The target is ATP synthase subunit delta from Gammaproteobacteria: MSEFITVARPYAKAAFDFAVEHQSVERWQDMLAFAAEVTKNEQMAELLSGALAPETLAESFIAVCGEQLDENGQNLIRVMAENGRLNALPDVLEQFIHLRAVSEATAEVDVISAAALSEQQLAKISAAMEKRLSRKS

The starting binder is a nanobody, numbered sequentially along its chain: EVQLLESGGGEVQPGGSLRLSCAASGFTTDPLAESWYRQAPGKQREWVSVIVSGGIIHYAESVKGRFTISRDNAKNTLYLQMSSLRAEDTAVYYCAKLVFERGRITNYWGQGTLVTVKP

This is the structural model for those sequences.
Amino acid sequence: MSEFITVARPYAKAAFDFAVEHQSVERWQDMLAFAAEVTKNEQMAELLSGALAPETLAESFIAVCGEQLDENGQNLIRVMAENGRLNALPDVLEQFIHLRAVSEATAEVDVISAAALSEQQLAKISAAMEKRLSRKS
Amino acid sequence: EVQLLESGGGEVQPGGSLRLSCAASGFTTDPLAESWYRQAPGKQREWVSVIVSGGIIHYAESVKGRFTISRDNAKNTLYLQMSSLRAEDTAVYYCAKLVFERGRITNYWGQGTLVTVKP
């Protein structure tokens, strides 16, 4: 049983909810992907395992990421550093991607339901409503 | 081609000083981090010091107060000024750079320079 996924879920959920509210899901995924890659880097992994104060570690991590993080991404890094959770960033990314996939699958189901209702109403008019929403693509 | 070339190693008495240099060439972007590492015979490589982007500097506790990391941007050279050297500082010293290029984070390492502190 992975305890890293449990630790990562609150951060991923917070980032995802913020991203949806501000129409920035792709931006957030890009930021998390870069930050996760930084944590996996062998040079950075040794810095992260050192005895740096949380604030110093956060600012160093943010400086390494540079323009790849906007202010909101930087704030996530600060919160995670304060809680000693920066090494969970790969799991945060994975959970974020999972939340995104679930959200997109739910939207697809809603569109299929609307298409099916339309097909019921237009059954005598159009055969183009024979397929779920994916037929449009 | 990207290269890191260390120099400045040698033999020194306890309490002595050395200055290591790491000349960089072929890099097209500023590094995200520039570091010194060391590896003593029979031991794992250990981190010594880093300058991260923005000029933030950190040291391993074992060298804090004795070693100073610095950079000369005009010469594209990283330095490690070592003073109050001890026998336990004997190691091969490596410089390393972390860069973001072509959408990926890449590590570069030098060949190493030997520092021997005679007992």
């Amino acid at each position: 049983m992975s305890e890293f996924i449990t630790v990562a879920r609150p951060y991923a959920k917070a980032a995802f909810d913020f991203a949806v509210e501000h129409q920035s899901v792709e931006r957030w995924q890009d930021m998390l992907a870069f930050a996760a890659e930084v944590t996996k880097n062998e040079q950075m992994a040794e810095l992260l395992s050192g005895a740096l104060a949380p604030e110093t570690l956060a600012e160093s991590f943010i400086a390494v990421c540079g323009e790849q993080l906007d202010e909101n991404g930087q704030n996530l890094i600060r919160v995670m550093a304060e809680n000693g959770r920066l090494n969970a960033l790969p799991d945060v990314l994975e959970q974020f991607i999972h939340l995104r996939a679930v959200s997109e699958a739910t939207a697809e189901v809603d569109v299929i339901s609307a298409a099916a209702l339309s097909e019921q109403q237009l059954a005598k008019i159009s055969a183009a409503m024979e397929k779920r929403l994916s037929r449009k693509s | 081609e990207v290269q890191l070339l260390e120099s400045g190693g040698g033999e020194v008495q306890p309490g002595g000083s050395l200055r290591l240099s790491c000349a960089a060439s072929g890099f097209t972007t500023d590094p995200l981090a520039e570091s010194w590492y060391r590896q003593a015979p029979g031991k794992q490589r250990e981190w010594v010091s880093v300058i991260v982007s923005g000029g933030i500097i950190h040291y391993a506790e074992s060298v804090k107060g004795r070693f100073t990391i610095s950079r000369d941007n005009a010469k594209n050279t990283l330095y490690l000024q070592m003073s109050s050297l001890r026998a336990e500082d004997t190691a091969v010293y490596y410089c390393a750079k972390l860069v973001f290029e072509r959408g990926r984070i890449t590590n570069y390492w030098g060949q190493g320079t030997l520092v021997t502190v005679k007992p």

Nothing here is measured: every structure and every effect on binding is a model's prediction.

The first candidate carries Lys97Thr and Phe100Trp in CDR3. The backbone of Lys97 hydrogen-bonds to target Gln43, while Phe100 rests against target Phe34 and Gln68. Against the parent, meaning the best design so far, the pair is predicted to make a poorer binder. No reliable bound structure emerges, so neither mutation can be singled out, and both are dropped.

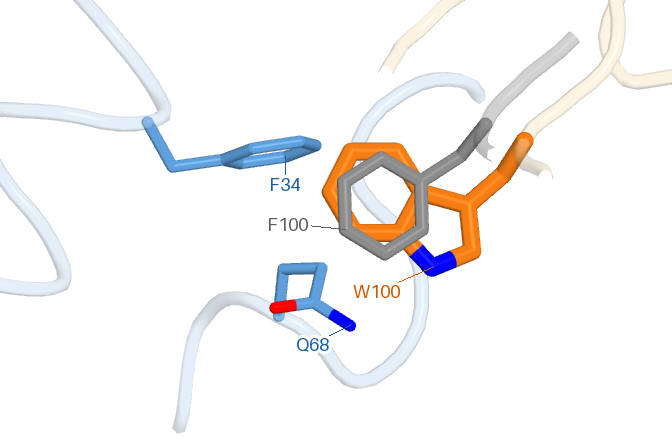
Phe100Trp beside target Phe34 and Gln68, with the old side chain gray, the new one orange and target residues blue. In every panel, a dashed line is a polar contact in that particular model; only those that persist from model to model count as bonds in the text.

Asn107Tyr replaces a CDR3 residue that hydrogen-bonds to target Asn41 and Gln43. Should it be adopted, the target is expected to be held more weakly, so the parent stays. The candidate cannot be placed with confidence, but a bulky ring probably cannot reproduce the small amide's bonds.

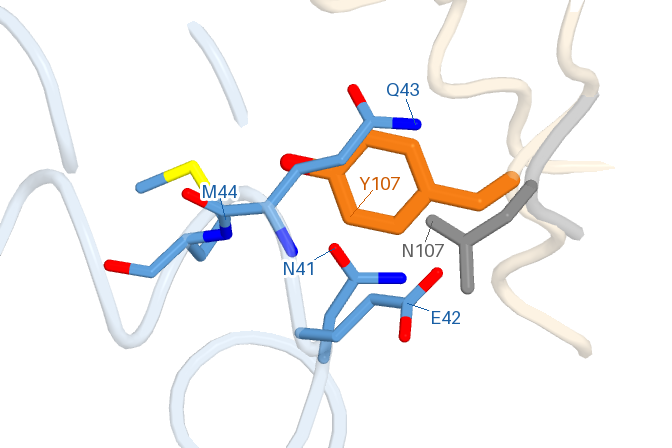
Asn107Tyr laid onto the parent's pose, near target Asn41, Glu42, Gln43 and Met44.

Val52Met and Ile105Asn come next. In CDR2, Val52 touches target Ser60 and Val64; in CDR3, Ile105 lies against the target's helical Phe34, Glu37 and Val38. The predicted effect on binding is unfavorable, and the pair is set aside. With the pose uncertain, either a longer chain at 52 or lost hydrophobic contact at 105 could be responsible.

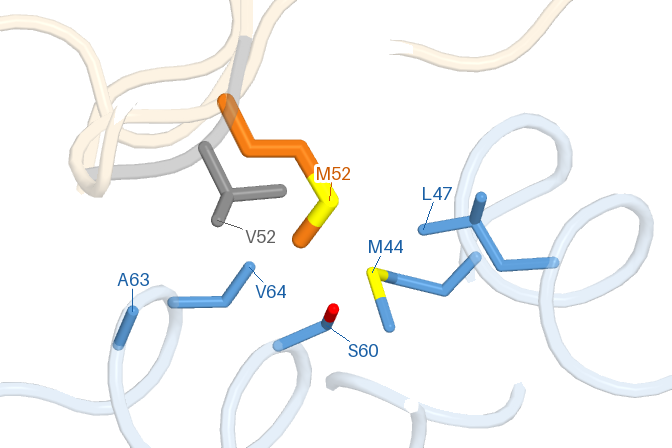
Val52Met among target Met44, Leu47, Ser60, Ala63 and Val64.

Ala96Gln and Phe100Leu alter CDR3, where Ala96 grazes target Gln43 and Phe100 meets target Phe34 and Gln68. Computationally, this candidate binds less well than the parent, which is retained. There is no dependable pose to show which mutation matters.

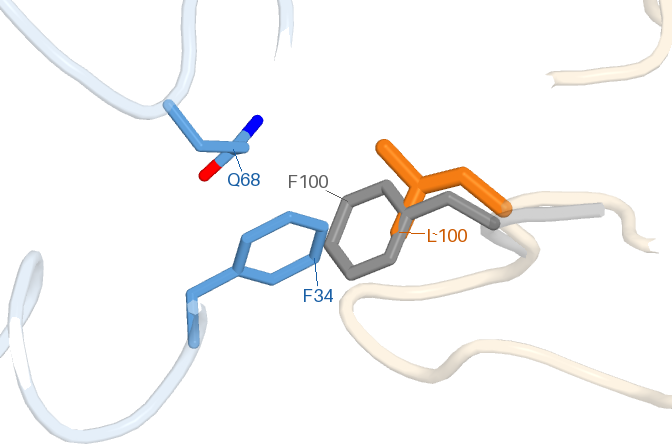
Phe100Leu laid onto the parent's pose, beside target Phe34 and Gln68.

Ser53Val changes a CDR2 residue that only brushes target Ala63. As a result, predicted affinity increases greatly, and this candidate becomes the parent. Val53 settles against that alanine, suggesting that a compact nonpolar group suits this spot better than a hydroxyl. Elsewhere, binder Arg104 gains a salt bridge to target Glu37 and Ile105 reaches target Asn41, while Val52 loses target Val64.

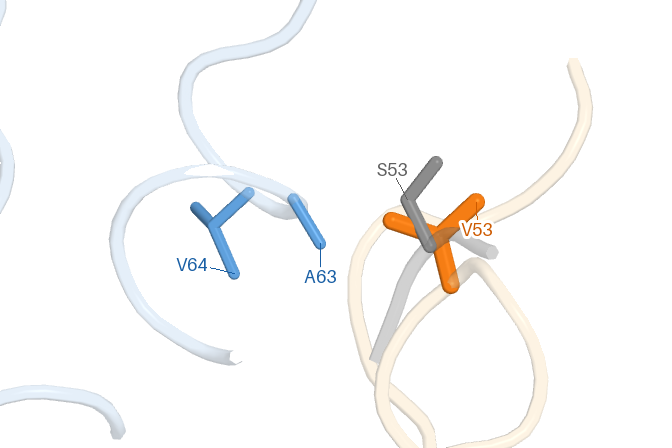
Ser53Val beside target Ala63 and Val64.

Thr29Val, at a CDR1 position with no lasting target contact, is paired with Ile105Leu, where isoleucine covers target Phe34, Glu37, Val38 and Asn41. The pair is predicted to leave binding about unchanged, and the parent stays. Leu105 keeps all those partners except Asn41, and the binder's Arg104 salt bridge disappears, so these lost contacts appear dispensable.

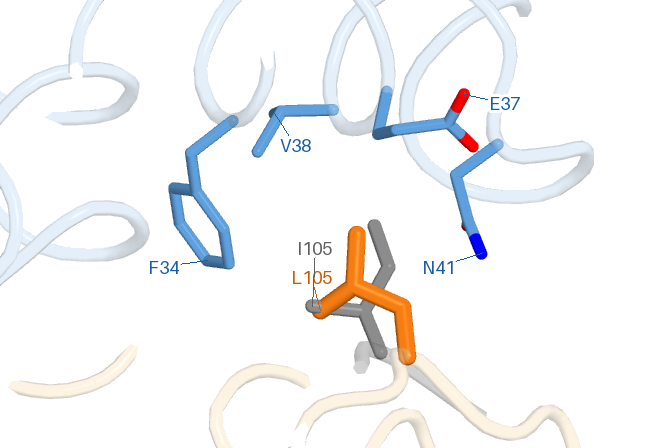
Ile105Leu with target Phe34, Glu37, Val38 and Asn41.

Val53Trp and Ala96Ser replace the valine lying on target Ala63 and the alanine skimming target Gln43. Should they be adopted, the model expects a far weaker hold, so both are discarded. No convincing complex is found. Tryptophan may be too large for the spot, though the serine could also contribute.

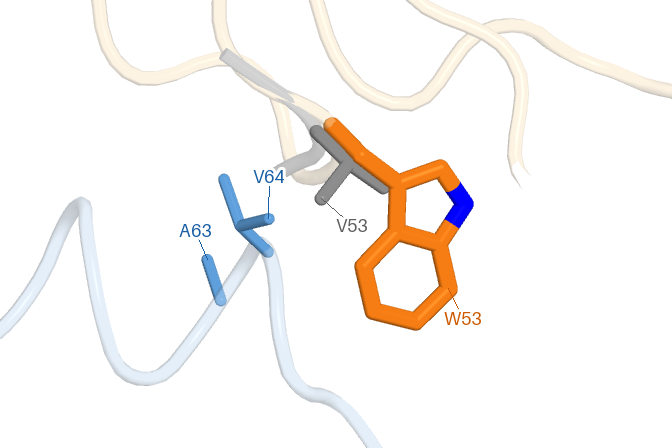
Val53Trp beside target Ala63 and Val64.

Lys97Thr returns alongside Asn107Glu. Both original residues hydrogen-bond to target Gln43, and Asn107 also bonds to target Asn41 and touches Glu42. The computed effect is strongly unfavorable, and the parent stands. The pose is unresolved, but glutamate lacks asparagine's side-chain hydrogen-bond donor and may be repelled by target Glu42. The threonine's share is unknown.

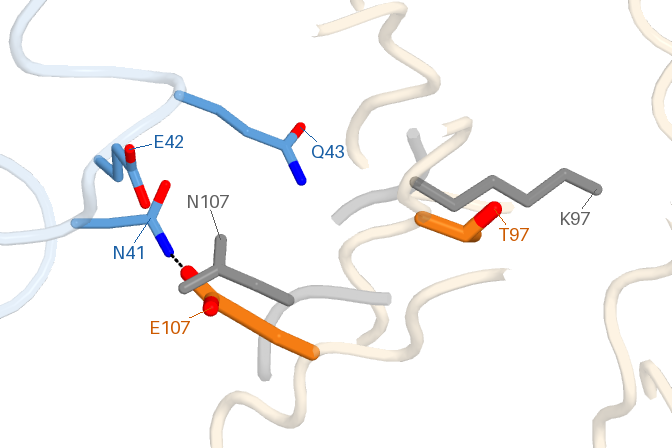
Asn107Glu and Lys97Thr near target Asn41, Glu42 and Gln43.

Ile56Asn and His58Leu both sit in CDR2. Ile56 leans on target Glu59 and Ser60, while His58 touches target Leu47 and Leu52 and hydrogen-bonds to Ser60. In the model, this candidate binds less well than the parent and is dropped. Asn56 now bonds to target Ser60 but leaves Glu59, Leu58 keeps only target Leu47, and binder Arg104 loses its salt bridge. Reduced packing plausibly outweighs the new bond.

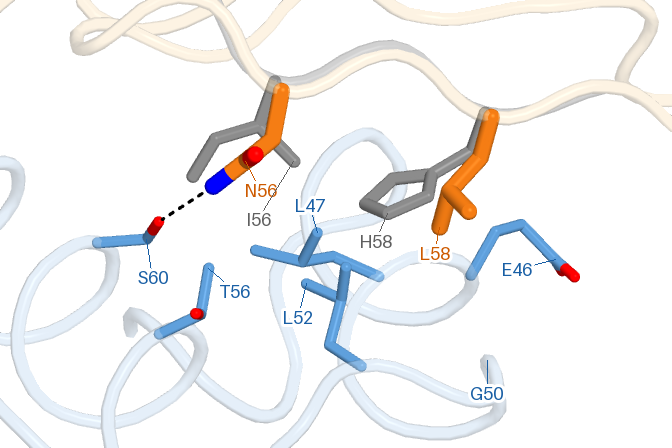
His58Leu and Ile56Asn near target Leu47, Leu52, Thr56 and Ser60, with the parent laid onto the new pose.

Ala33Leu, at a CDR1 position without a stable contact, accompanies Phe100Leu, which removes the ring touching target Phe34 and Gln68. With these mutations, predicted affinity rises sharply, and both pass into the parent. Leu33 reaches target Gln43, Met44 and Val64, while Leu100 keeps target Phe34. Binder Leu98 gives up target Met44, and the Arg104 salt bridge goes. Leu33 may fill a largely hydrophobic gap between helices, although it is not tested alone.

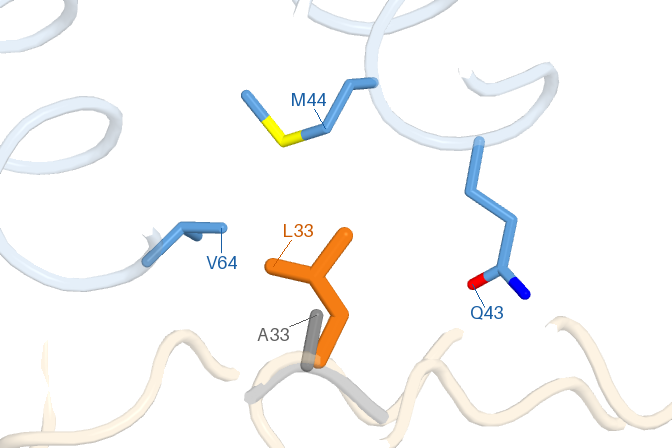
Ala33Leu with target Gln43, Met44 and Val64.

Leu32Val and Ser35Arg change CDR1 residues in glancing contact with target Val64 and Gln43, respectively. Against the parent, they are predicted to make a much poorer binder, and neither is kept. Val32 does meet target Val64, and Arg35 bonds to the target's Gln43 backbone and touches Glu46. However, binder Trp47 loses target Leu47, and Asn107 loses target Glu42. The long arginine may gain its contacts by displacing more useful ones.

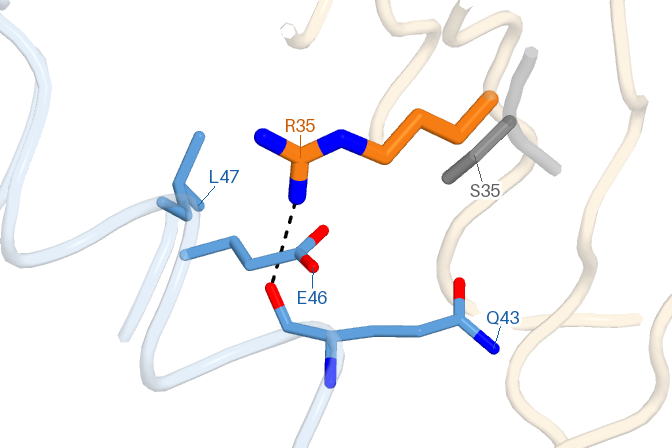
Ser35Arg near target Gln43, Glu46 and Leu47.

Asp30Pro is combined with His58Leu. Asp30, in CDR1, has no regular target partner; His58 now touches target Leu52 and Thr56 and bonds to Ser60. With the pair in place, the target is expected to be held more tightly, making this the parent. Leu58 lies against target Leu47 and Leu52, while framework Trp47 gains target Leu52 and Trp109 gains target Gln43. A fuller hydrophobic cluster may repay the lost hydrogen bond, and proline may stiffen CDR1. The earlier loss with His58Leu could reflect Ile56Asn or the different parent.

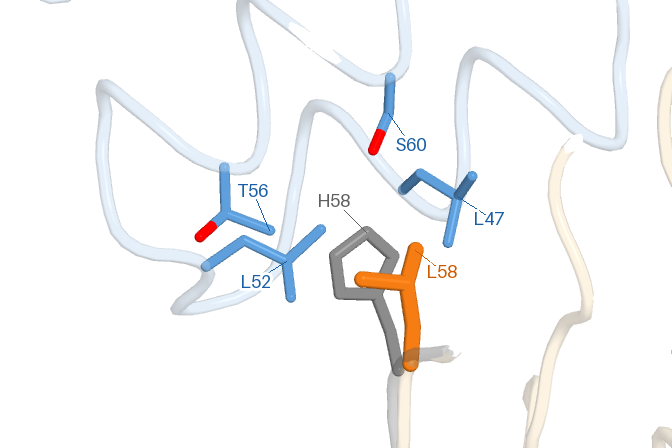
His58Leu among target Leu47, Leu52, Thr56 and Ser60.

Val53Ala shortens the side chain on target Ala63, and Ile105Leu reshapes the one on target Phe34, Glu37, Val38 and Asn41. Computationally, the candidate binds comparably to the parent, which remains. Ala53 scarcely reaches target Ala63, and Leu105 retains target Phe34 and Val38. Nonpolar character seems to matter more here than exact shape.

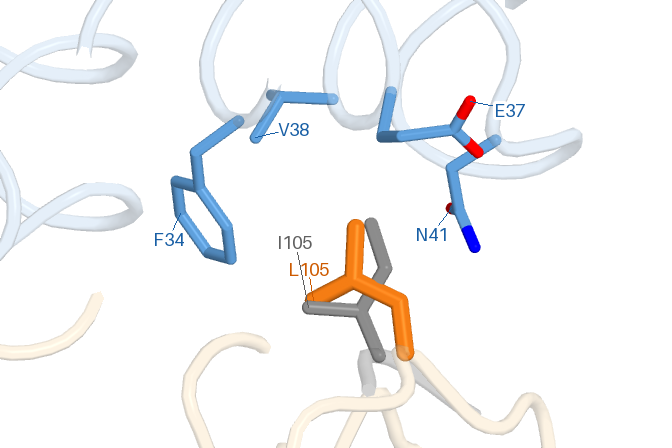
Ile105Leu beside target Phe34, Glu37, Val38 and Asn41.

Leu98His and Leu100Arg replace the CDR3 leucines touching target Asn41 and Phe34, respectively. As a result, predicted affinity falls steeply, and the pair is rejected. The nanobody adopts a different pose, with His98 on target Ile112 and Arg100 lacking a steady partner. Polar or charged groups here probably suit the original site poorly.

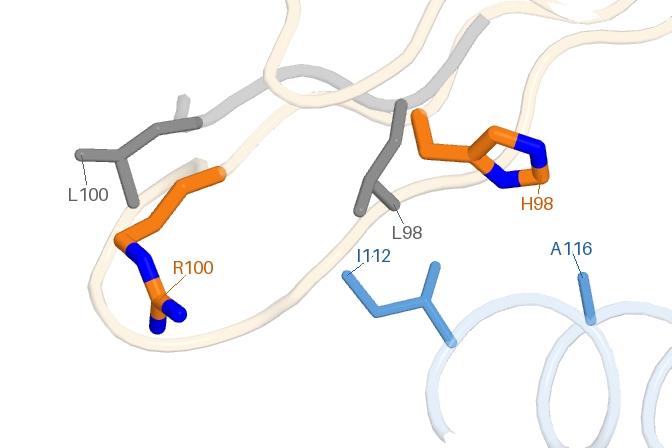
Leu98His and Leu100Arg with target Ile112 and Ala116, the parent laid onto the new pose.

Leu58Gln puts an amide in place of the CDR2 side chain resting on target Leu47 and Leu52. It is predicted to leave a poorer binder than the parent, so leucine stays. Gln58 keeps only target Leu52, binder Trp47 loses both target leucines, and Trp109 loses target Gln43. New contacts from Leu33 to target Gln43 and Ile56 to target Ser60 apparently cannot offset the loosened hydrophobic cluster.

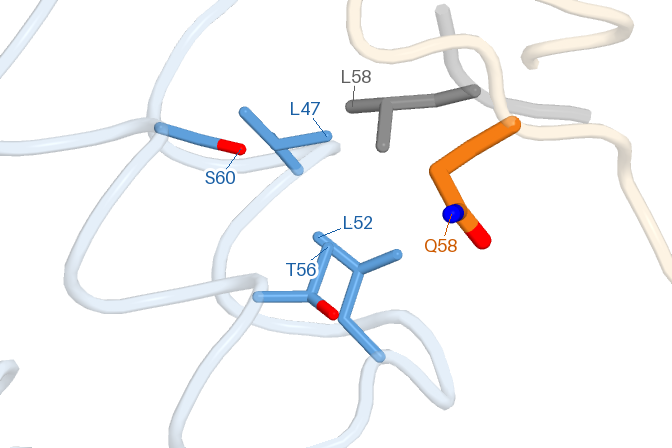
Leu58Gln among target Leu47, Leu52, Thr56 and Ser60.

Leu98Thr and Tyr108His alter CDR3, where Leu98 contacts target Asn41 and Tyr108 just reaches target Gln43. Should they be adopted, the modelled hold on the target weakens, so neither is retained. His108 makes no lasting contact. Binder Thr98 and Ser35 now hydrogen-bond to target Gln43, but Lys97 and Asn107 lose their bonds to it, and Asn107 shifts its packing from target Glu42 to Gln43. The rearranged network may be a poorer substitute.

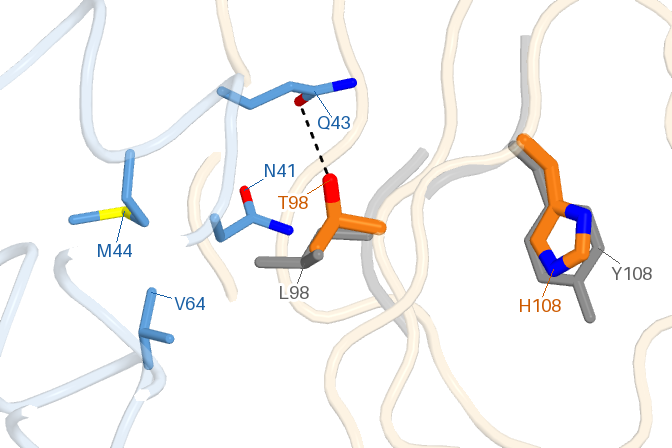
Leu98Thr and Tyr108His near target Asn41, Gln43, Met44 and Val64.

The best-ranked design carries Asp30Pro, Ala33Leu, Ser53Val, His58Leu and Phe100Leu. It has a confidently modelled interface and is predicted to bind far better than the start.

Its sequence is: EVQLLESGGGEVQPGGSLRLSCAASGFTTPPLLESWYRQAPGKQREWVSVIVVGGIILYAESVKGRFTISRDNAKNTLYLQMSSLRAEDTAVYYCAKLVLERGRITNYWGQGTLVTVKP

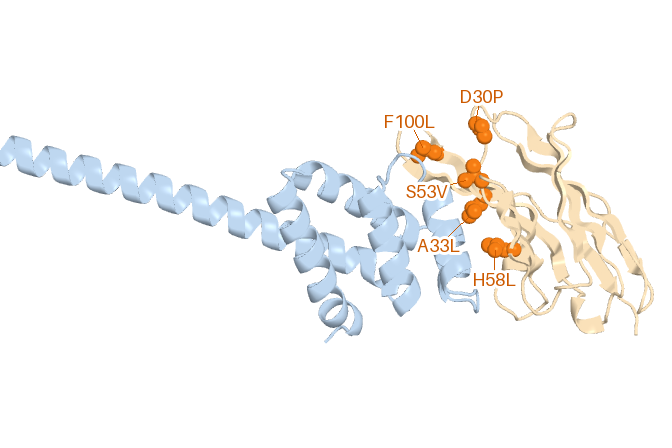
The final complex, with the target pale blue, the binder pale orange and side chains that differ from the start as orange spheres.

Against this target, the predictions favor hydrophobic contacts around a preserved polar core. Binder Leu58 and Trp47 cover target Leu47 and Leu52, Leu33 spans target Met44 and Val64, and a small nonpolar residue at 53 faces target Ala63. Nearby, binder Val52 and Ile56 rest on target Ser60 and Glu59. In CDR3, the favored set is leucine at 98 against target Asn41, with leucine at 100 and isoleucine or leucine at 105 against target Phe34. The polar core joins binder Asn107, Trp109 and the Lys97 backbone to the target's Asn41 to Gln43 stretch.

The predictions disfavor tyrosine at binder position 107 and glutamine in place of Leu58. Less certainly, since these mutations come in pairs, they also argue against bulk at 35 or 53, threonine at 97, negative charge at 107, and polar replacements at 56, 98, 100 or 105.